A tyrosine in a surface loop stands out in the site studied here, on a STAS/SEC14 domain-containing protein from Thiodiazotropha. Polar residues flank it, and nearby helices offer a mixture of hydrophobic and charged side chains. The binder is an antibody Fv. All structures and binding outcomes are computational estimates, and none has been measured.

Target sequence: MKYEESVDDSRGIIFVKTTGPLLRDELGPAAAATRAKAKELNYVLLFDFSESDNYLSLVDAVNWFKDYYDPVDTSLKHIRSAHLVGEQTEDFFQFVETAWLNRGGYVKVFRDEQSALEWLLGKP

Starting Fv: VH: QVQLVQSGGEVKKPGASVKVSCKASGYTSTVPQLSWVRQAPGQGLEWMGWINLKRGATNYEQKFQGRVTMTTDTSTGTAYMELRSLTSDDTAVYYCARLKPPVKPRSPSDETDVWGQGTTVTVSS VL: DIQLTQSPDSLAVSLGERATINCKSSQSLYIEDIDKSFLAWYQQKPGQPPKLLIYWASTRASGVPDRFSGSGSGTDFTLTISSLQAEDVAVYYCQQNIPYPVTFGGGTKVDIK

The two are predicted to dock like this:
Amino acid sequence: MKYEESVDDSRGIIFVKTTGPLLRDELGPAAAATRAKAKELNYVLLFDFSESDNYLSLVDAVNWFKDYYDPVDTSLKHIRSAHLVGEQTEDFFQFVETAWLNRGGYVKVFRDEQSALEWLLGKP
Amino acid sequence: QVQLVQSGGEVKKPGASVKVSCKASGYTSTVPQLSWVRQAPGQGLEWMGWINLKRGATNYEQKFQGRVTMTTDTSTGTAYMELRSLTSDDTAVYYCARLKPPVKPRSPSDETDVWGQGTTVTVSS
Amino acid sequence: DIQLTQSPDSLAVSLGERATINCKSSQSLYIEDIDKSFLAWYQQKPGQPPKLLIYWASTRASGVPDRFSGSGSGTDFTLTISSLQAEDVAVYYCQQNIPYPVTFGGGTKVDIK
């Protein structure tokens, strides 16, 4: 897995683009660290998984929340995050969206970057 | 209406390799992952792995790692499964299948499985 | 890896009578976030590929007769054929696909008594 992070300070966005296989032990810690960085900066997140190969199962997603989401410390759930998906990653990340929504999180799946950016930066 | 059509049966000697084809017709873009499943005579079903028809990414079951190679020809929508170093224990019917996605169907065709007709591979000395 | 254990290995049932097949999973297949247990049932008639009957433990696939029903949650699951017909002579498999690898039960052969 390649995990490429960049920061756009002018818009307050952290971009992540992944390529290659999405594996629990690589993606899990990396995504958690990026979310913590977004929290400290008060930035929004765009994760682009559209060019990755999905090797994750629903149990991997459930275990990610068990490992990295603290229901007492809810600091991660209010980070507004867009997940850009391709055909091969959409089913998994739609489940992830549902899991975040169940926890009051602001996570949404998109098929195109422009729609994701509009949602991330949308007006009240 | 996706269909999976497999190559014909084969007889092989121990130590040889076999390469089975599976052609997806209809909406090939809606069959992103094809699994290979085998069944020895009188035995149950054994998942071997999957291949993504568009991207060529593979996920092999550990038992077959190192002996199996799955490939795709994106121009024809055809997947291939090659099993090397055959023994009599590899005698089986080999199926390609698009298994129903676990969560939400994207289209009516995703509400059920699509299976090939099976390819009988016999390994005998 | 998740092991699926089916019982019995075979059973013979008179036409019109109830057939009951059990599947036990080594780990829970229940996913709380969507309130579903991810167990499927397959039917395989002689000389044919497997056919999906039931998914999410209890949801019938399209075109499956009402006499087939699935029940259970977590680790213990049951397939019931309420009134066995001649065309139901087959081997039945349970299956899970969360997580990888995909695994099947050992099968239950159903015959007419």

Binder residues are marked HC (heavy chain) or LC (light chain) and numbered sequentially along each chain, without an antibody numbering scheme. Unmarked residues belong to the target. Initially, CDR-H2 meets the loop around that tyrosine, Y55, while CDR-H3 and the light chain reach the helices around L58 and F95. Each variant is built on and compared with the reference, the best design up to that point.

HC T30→S/HC N59→D/HC V103→L/LC D33→T is predicted to bind far more weakly. No reliable pose emerges, so only the original contacts can guide interpretation. LC D33 lies against F95 and A99, hydrogen-bonds to N102 and forms a salt bridge with R103, which neutral threonine cannot replace. That loss is a plausible cause, though the changes beside Y55 and L58 may also matter.

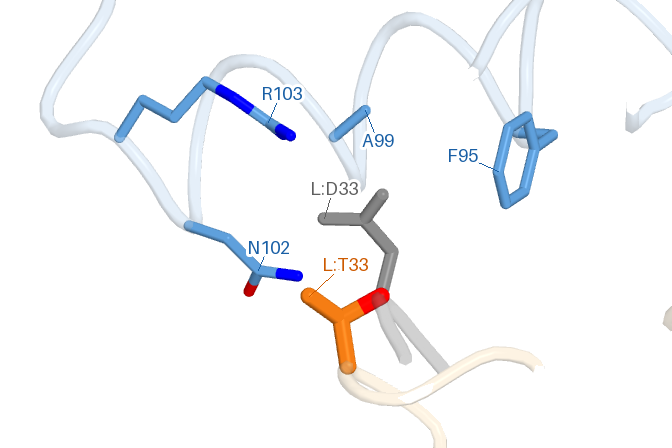
LC D33→T is overlaid on the earlier pose near F95, A99, N102 and R103, with the old side chain gray, the new one orange and target residues blue. The close-ups each come from a single predicted structure, whose polar contacts are dashed; the description keeps to bonds found in a majority of the models.

Predicted affinity is also much lower for LC D33→L/LC F38→Y, again without a dependable structure. Leucine removes the same carboxylate, while tyrosine adds a hydroxyl to a ring that rests on L58. The two variants together suggest that R103 favors an acidic partner, although neither isolates it.

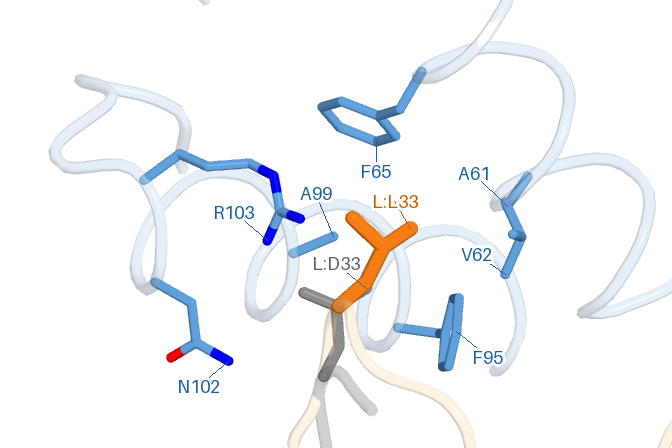
LC D33→L is shown with target residues including F95, A99, N102 and R103.

HC W50→F/LC I31→V is computed to be strongly unfavorable, and its pose is uncertain. In the reference, HC W50 contacts Y55, and LC I31 touches V62 and F95. Both substitutions shrink a hydrophobic side chain and may leave these surfaces poorly covered.

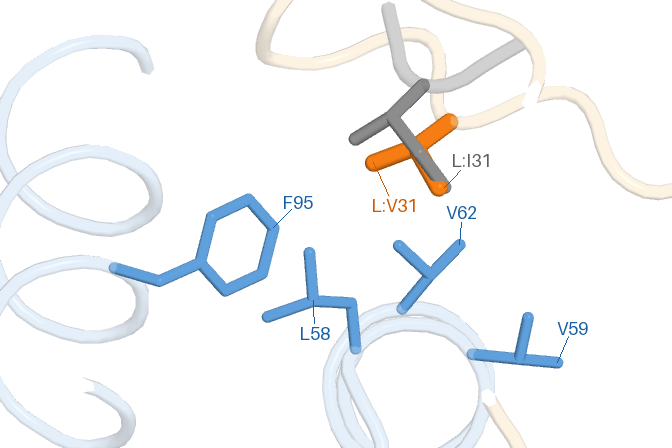
LC I31→V is shown with L58, V59, V62 and F95.

With HC T58→V/HC P101→I/HC V103→Q, predicted affinity is essentially unchanged. HC V58 keeps the hydrogen bond to Y55, which uses the binder's backbone. HC Q103 retains L58 and exchanges D91 for F95, while HC I101 gives up only a marginal contact with D91.

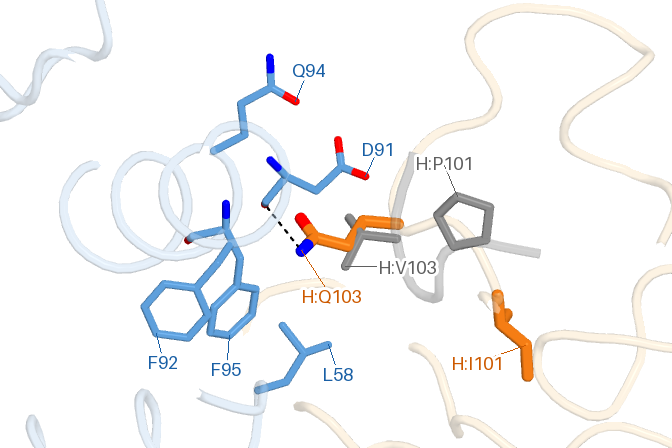
HC V103→Q and HC P101→I are shown with target residues including L58, D91 and F95.

HC T58→I/HC P101→L/LC I31→V is predicted to bind much more weakly and yields no trustworthy pose. Similar heavy-chain substitutions were just tolerated, so suspicion falls on LC I31→V, now present in two poor variants. The extra methyl group of isoleucine may be needed to reach V62 and F95.

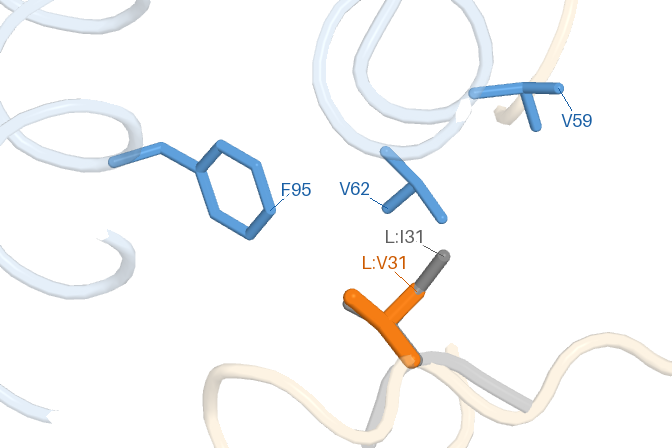
LC I31→V is shown with V59, V62 and F95.

HC T58→A/HC N59→Y/LC P99→Q is predicted to bind more tightly and becomes the reference. HC A58 preserves the backbone bond to Y55, and HC Y59 presents an aromatic ring to that residue in place of a small amide. LC Q99 rests on V59, which proline only grazed, and neighboring LC I98 gains main-chain hydrogen bonds with L58 and V59. Removing proline may let CDR-L3 settle against the start of this helix, but the credit cannot be divided.

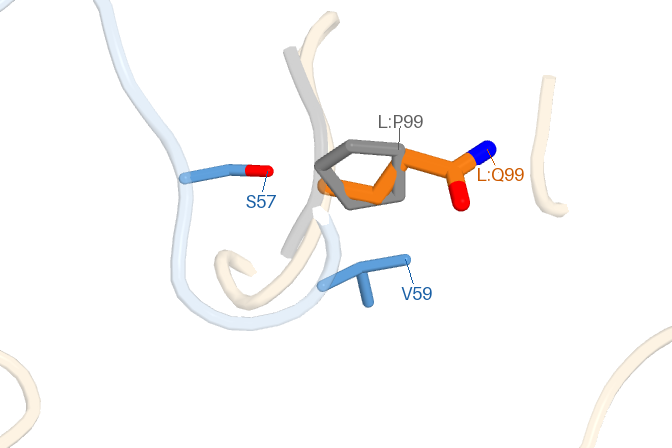
LC P99→Q is shown with S57 and V59.

For HC N52→Y/HC P105→I, predicted affinity is higher, and both substitutions are carried forward. The asparagine scarcely reached D53 and Q88, whereas HC Y52 lies against D53, N54 and Q88 and hydrogen-bonds to the backbones of the latter two. HC R55 shifts its backbone partner from E51 to S52, and HC A57 gains contact with Y55. Since HC position 105 makes no lasting contact in either form, the larger ring is the likelier source of the gain.

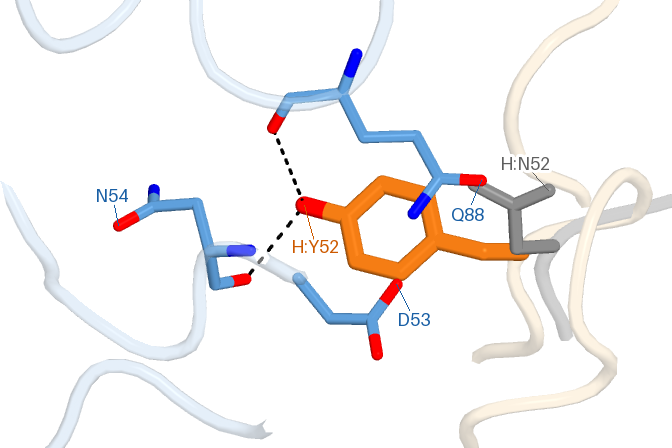
HC N52→Y is shown with D53, N54 and Q88.

HC S109→E/HC E111→Y leaves predicted affinity about the same, and the reference stays. Neither position engages the target consistently, before or after. LC I31 loses V62 and LC I98 loses its packing on L58, without evident cost.

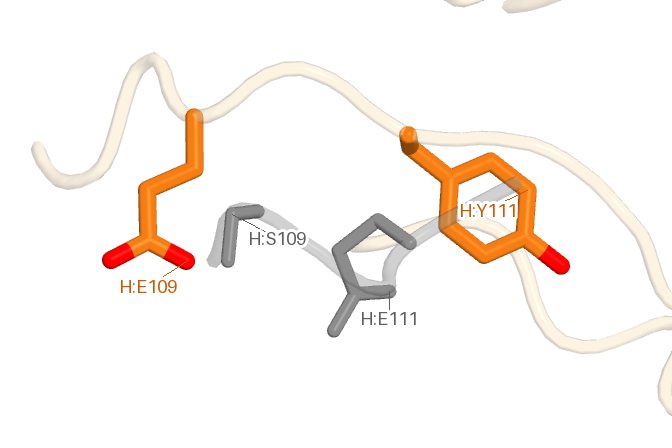
HC S109→E and HC E111→Y are shown with the old binder overlaid on the new pose and no target residue near enough to draw.

HC K54→L/HC R55→K is computed to be unfavorable. HC K55 maintains the salt bridge with D53, but no longer packs against E51, and its hydrogen bond moves from the backbone of S52 to that of E51. HC L54 loses a faint contact with Q88. Arginine's broad guanidinium group may fit this loop better, or removing a positive charge from an acidic neighborhood may be costly.

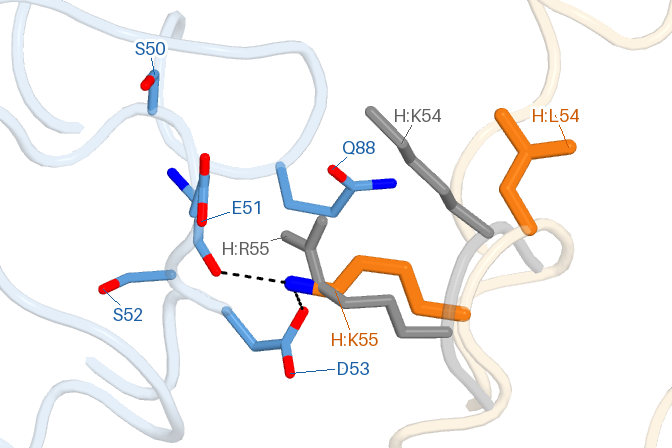
HC R55→K and HC K54→L are shown with target residues including E51, S52, D53 and Q88.

Predicted affinity is far lower for HC Y52→R/HC V103→K/LC I98→L. HC R52 still hydrogen-bonds to N54 and Q88 but leaves D53. HC K103 loses the valine's contact with L58, and LC L98 retains only packing on V59, without the backbone bonds. The simultaneous withdrawal of two side chains from L58 may explain much of the decline.

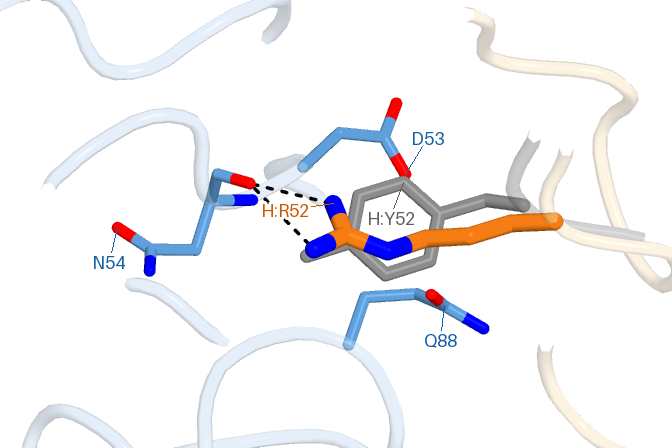
HC Y52→R is shown with D53, N54 and Q88.

HC Y52→N/HC K54→L/HC K104→E/HC I105→S is predicted to bind more weakly. Restoring asparagine erases the ring's packing and hydrogen bonds, leaving a glancing contact with Q88. None of the other new residues engages the target, and HC E104 may be repelled by nearby D91. The result supports an aromatic residue at HC position 52 without isolating it.

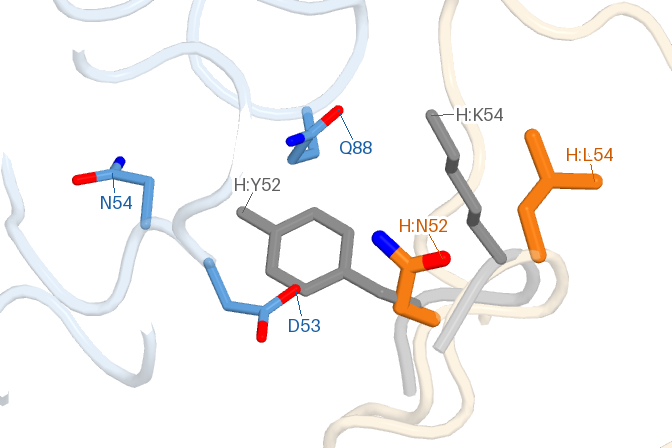
HC Y52→N and HC K54→L are shown with D53, N54 and Q88.

The combination HC A57→H/HC K104→N/LC F38→T/LC I98→L is computed to be unfavorable. HC H57 adds a hydrogen bond to D53, and HC N104 adds one to Q94. However, LC T38 hardly reaches L58, and LC L98 loses both its packing there and the bond to S57. Although HC P102 moves against L58, the new contacts apparently fail to compensate for the lost light-chain cover.

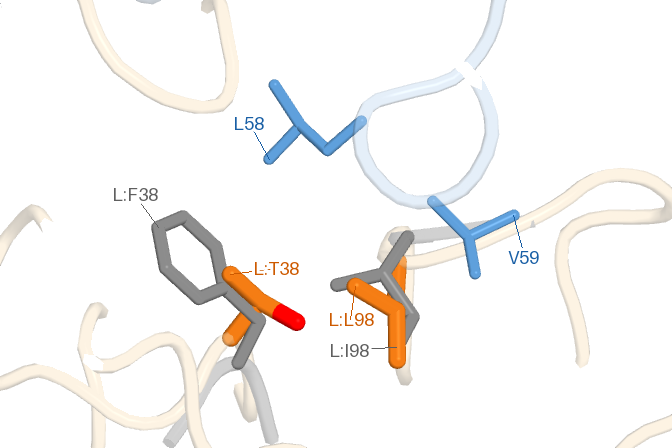
LC I98→L and LC F38→T are shown with L58 and V59.

HC Y52→W/HC P102→G/HC R106→Y/LC I34→L has higher predicted affinity and becomes the reference. HC Y106 lies along E90, D91 and Q94 and hydrogen-bonds to D91, where arginine made no lasting contact. The backbones of HC V103 and HC K104 also bond to D91, perhaps because glycine frees the loop. HC W52 keeps packing on D53 and Q88 and the bond to N54, though not the bond to Q88, and LC L34 adds T98 to its contact with F95. The clearest structural gain is around D91, but any of the substitutions may contribute.

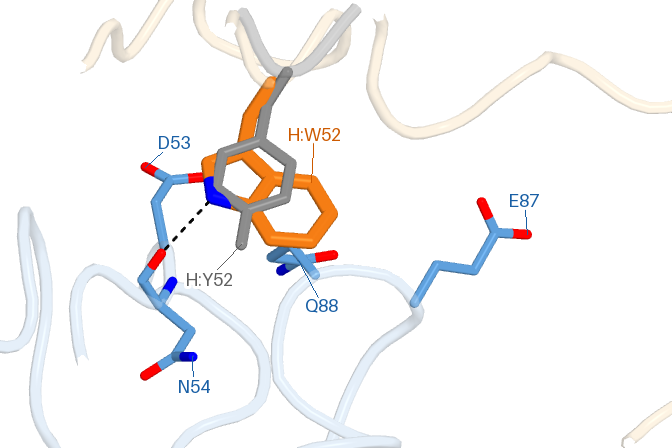
HC Y52→W is shown with D53, N54, E87 and Q88.

LC L34→Y/LC I98→D is predicted to bind far more weakly. LC Y34 still touches F95 and T98. LC D98 keeps the main-chain bonds with L58 and V59 but loses its packing on both and the bond to S57, and the CDR-H3 backbone bonds to D91 also disappear. A carboxylate is probably a poor match for these hydrophobic side chains.

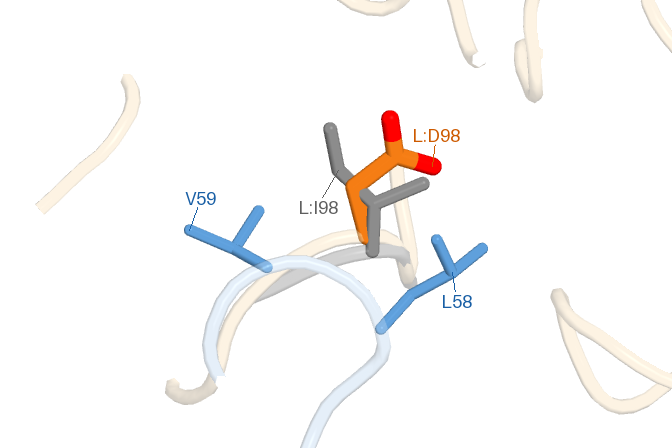
LC I98→D is shown with L58 and V59.

For HC A57→I/LC F38→Y/LC Y100→A, predicted affinity is much lower. HC I57 and LC Y38 retain their predecessors' partners, while LC A100 loses contact with S57. HC W52 loses D53 and its bond to N54, possibly crowded by the isoleucine, and HC V103 loses its bond to D91. The contacts do not single out one cause.

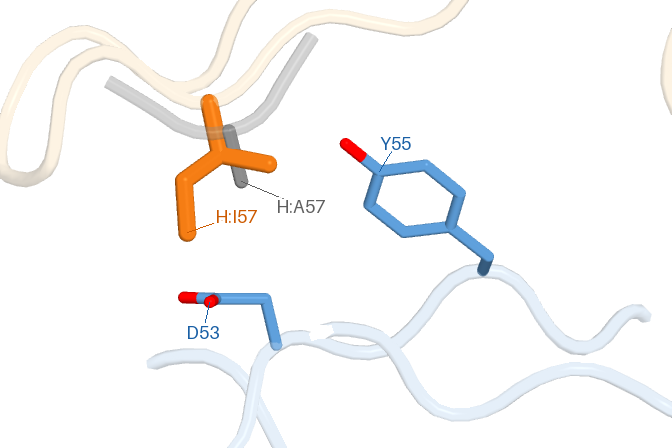
HC A57→I is shown with D53 and Y55.

The best design overall carries HC N52→W/HC T58→A/HC N59→Y/HC P102→G/HC P105→I/HC R106→Y/LC I34→L/LC P99→Q. Its interface is modelled with confidence, and it is predicted to bind far more tightly than the starting Fv.

Final Fv: VH: QVQLVQSGGEVKKPGASVKVSCKASGYTSTVPQLSWVRQAPGQGLEWMGWIWLKRGAAYYEQKFQGRVTMTTDTSTGTAYMELRSLTSDDTAVYYCARLKPGVKIYSPSDETDVWGQGTTVTVSS VL: DIQLTQSPDSLAVSLGERATINCKSSQSLYIEDLDKSFLAWYQQKPGQPPKLLIYWASTRASGVPDRFSGSGSGTDFTLTISSLQAEDVAVYYCQQNIQYPVTFGGGTKVDIK

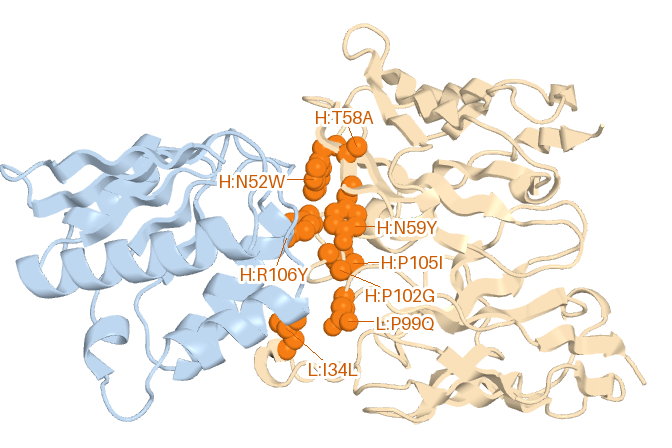
The final complex is shown with the target pale blue, the binder pale orange and side chains that differ from the start as orange spheres.

On this target, the predictions favor aromatic residues around the Y55 loop: HC W50 and HC Y59 against Y55, and tryptophan or tyrosine at HC position 52 between D53 and Q88, with a small HC A57 alongside. They favor hydrophobic cover for L58, V59 and F95 from LC I31, LC L34, LC F38, LC I98 and HC V103. At the edges, D53 pairs with HC R55, R103 pairs with LC D33, and D91 accepts hydrogen bonds from HC Y106 and the CDR-H3 backbone. Although every substitution was tested in combination, the predictions argue against removing the LC D33 carboxylate, shortening LC I31, replacing LC F38 or LC I98, and placing charge against L58 and V59.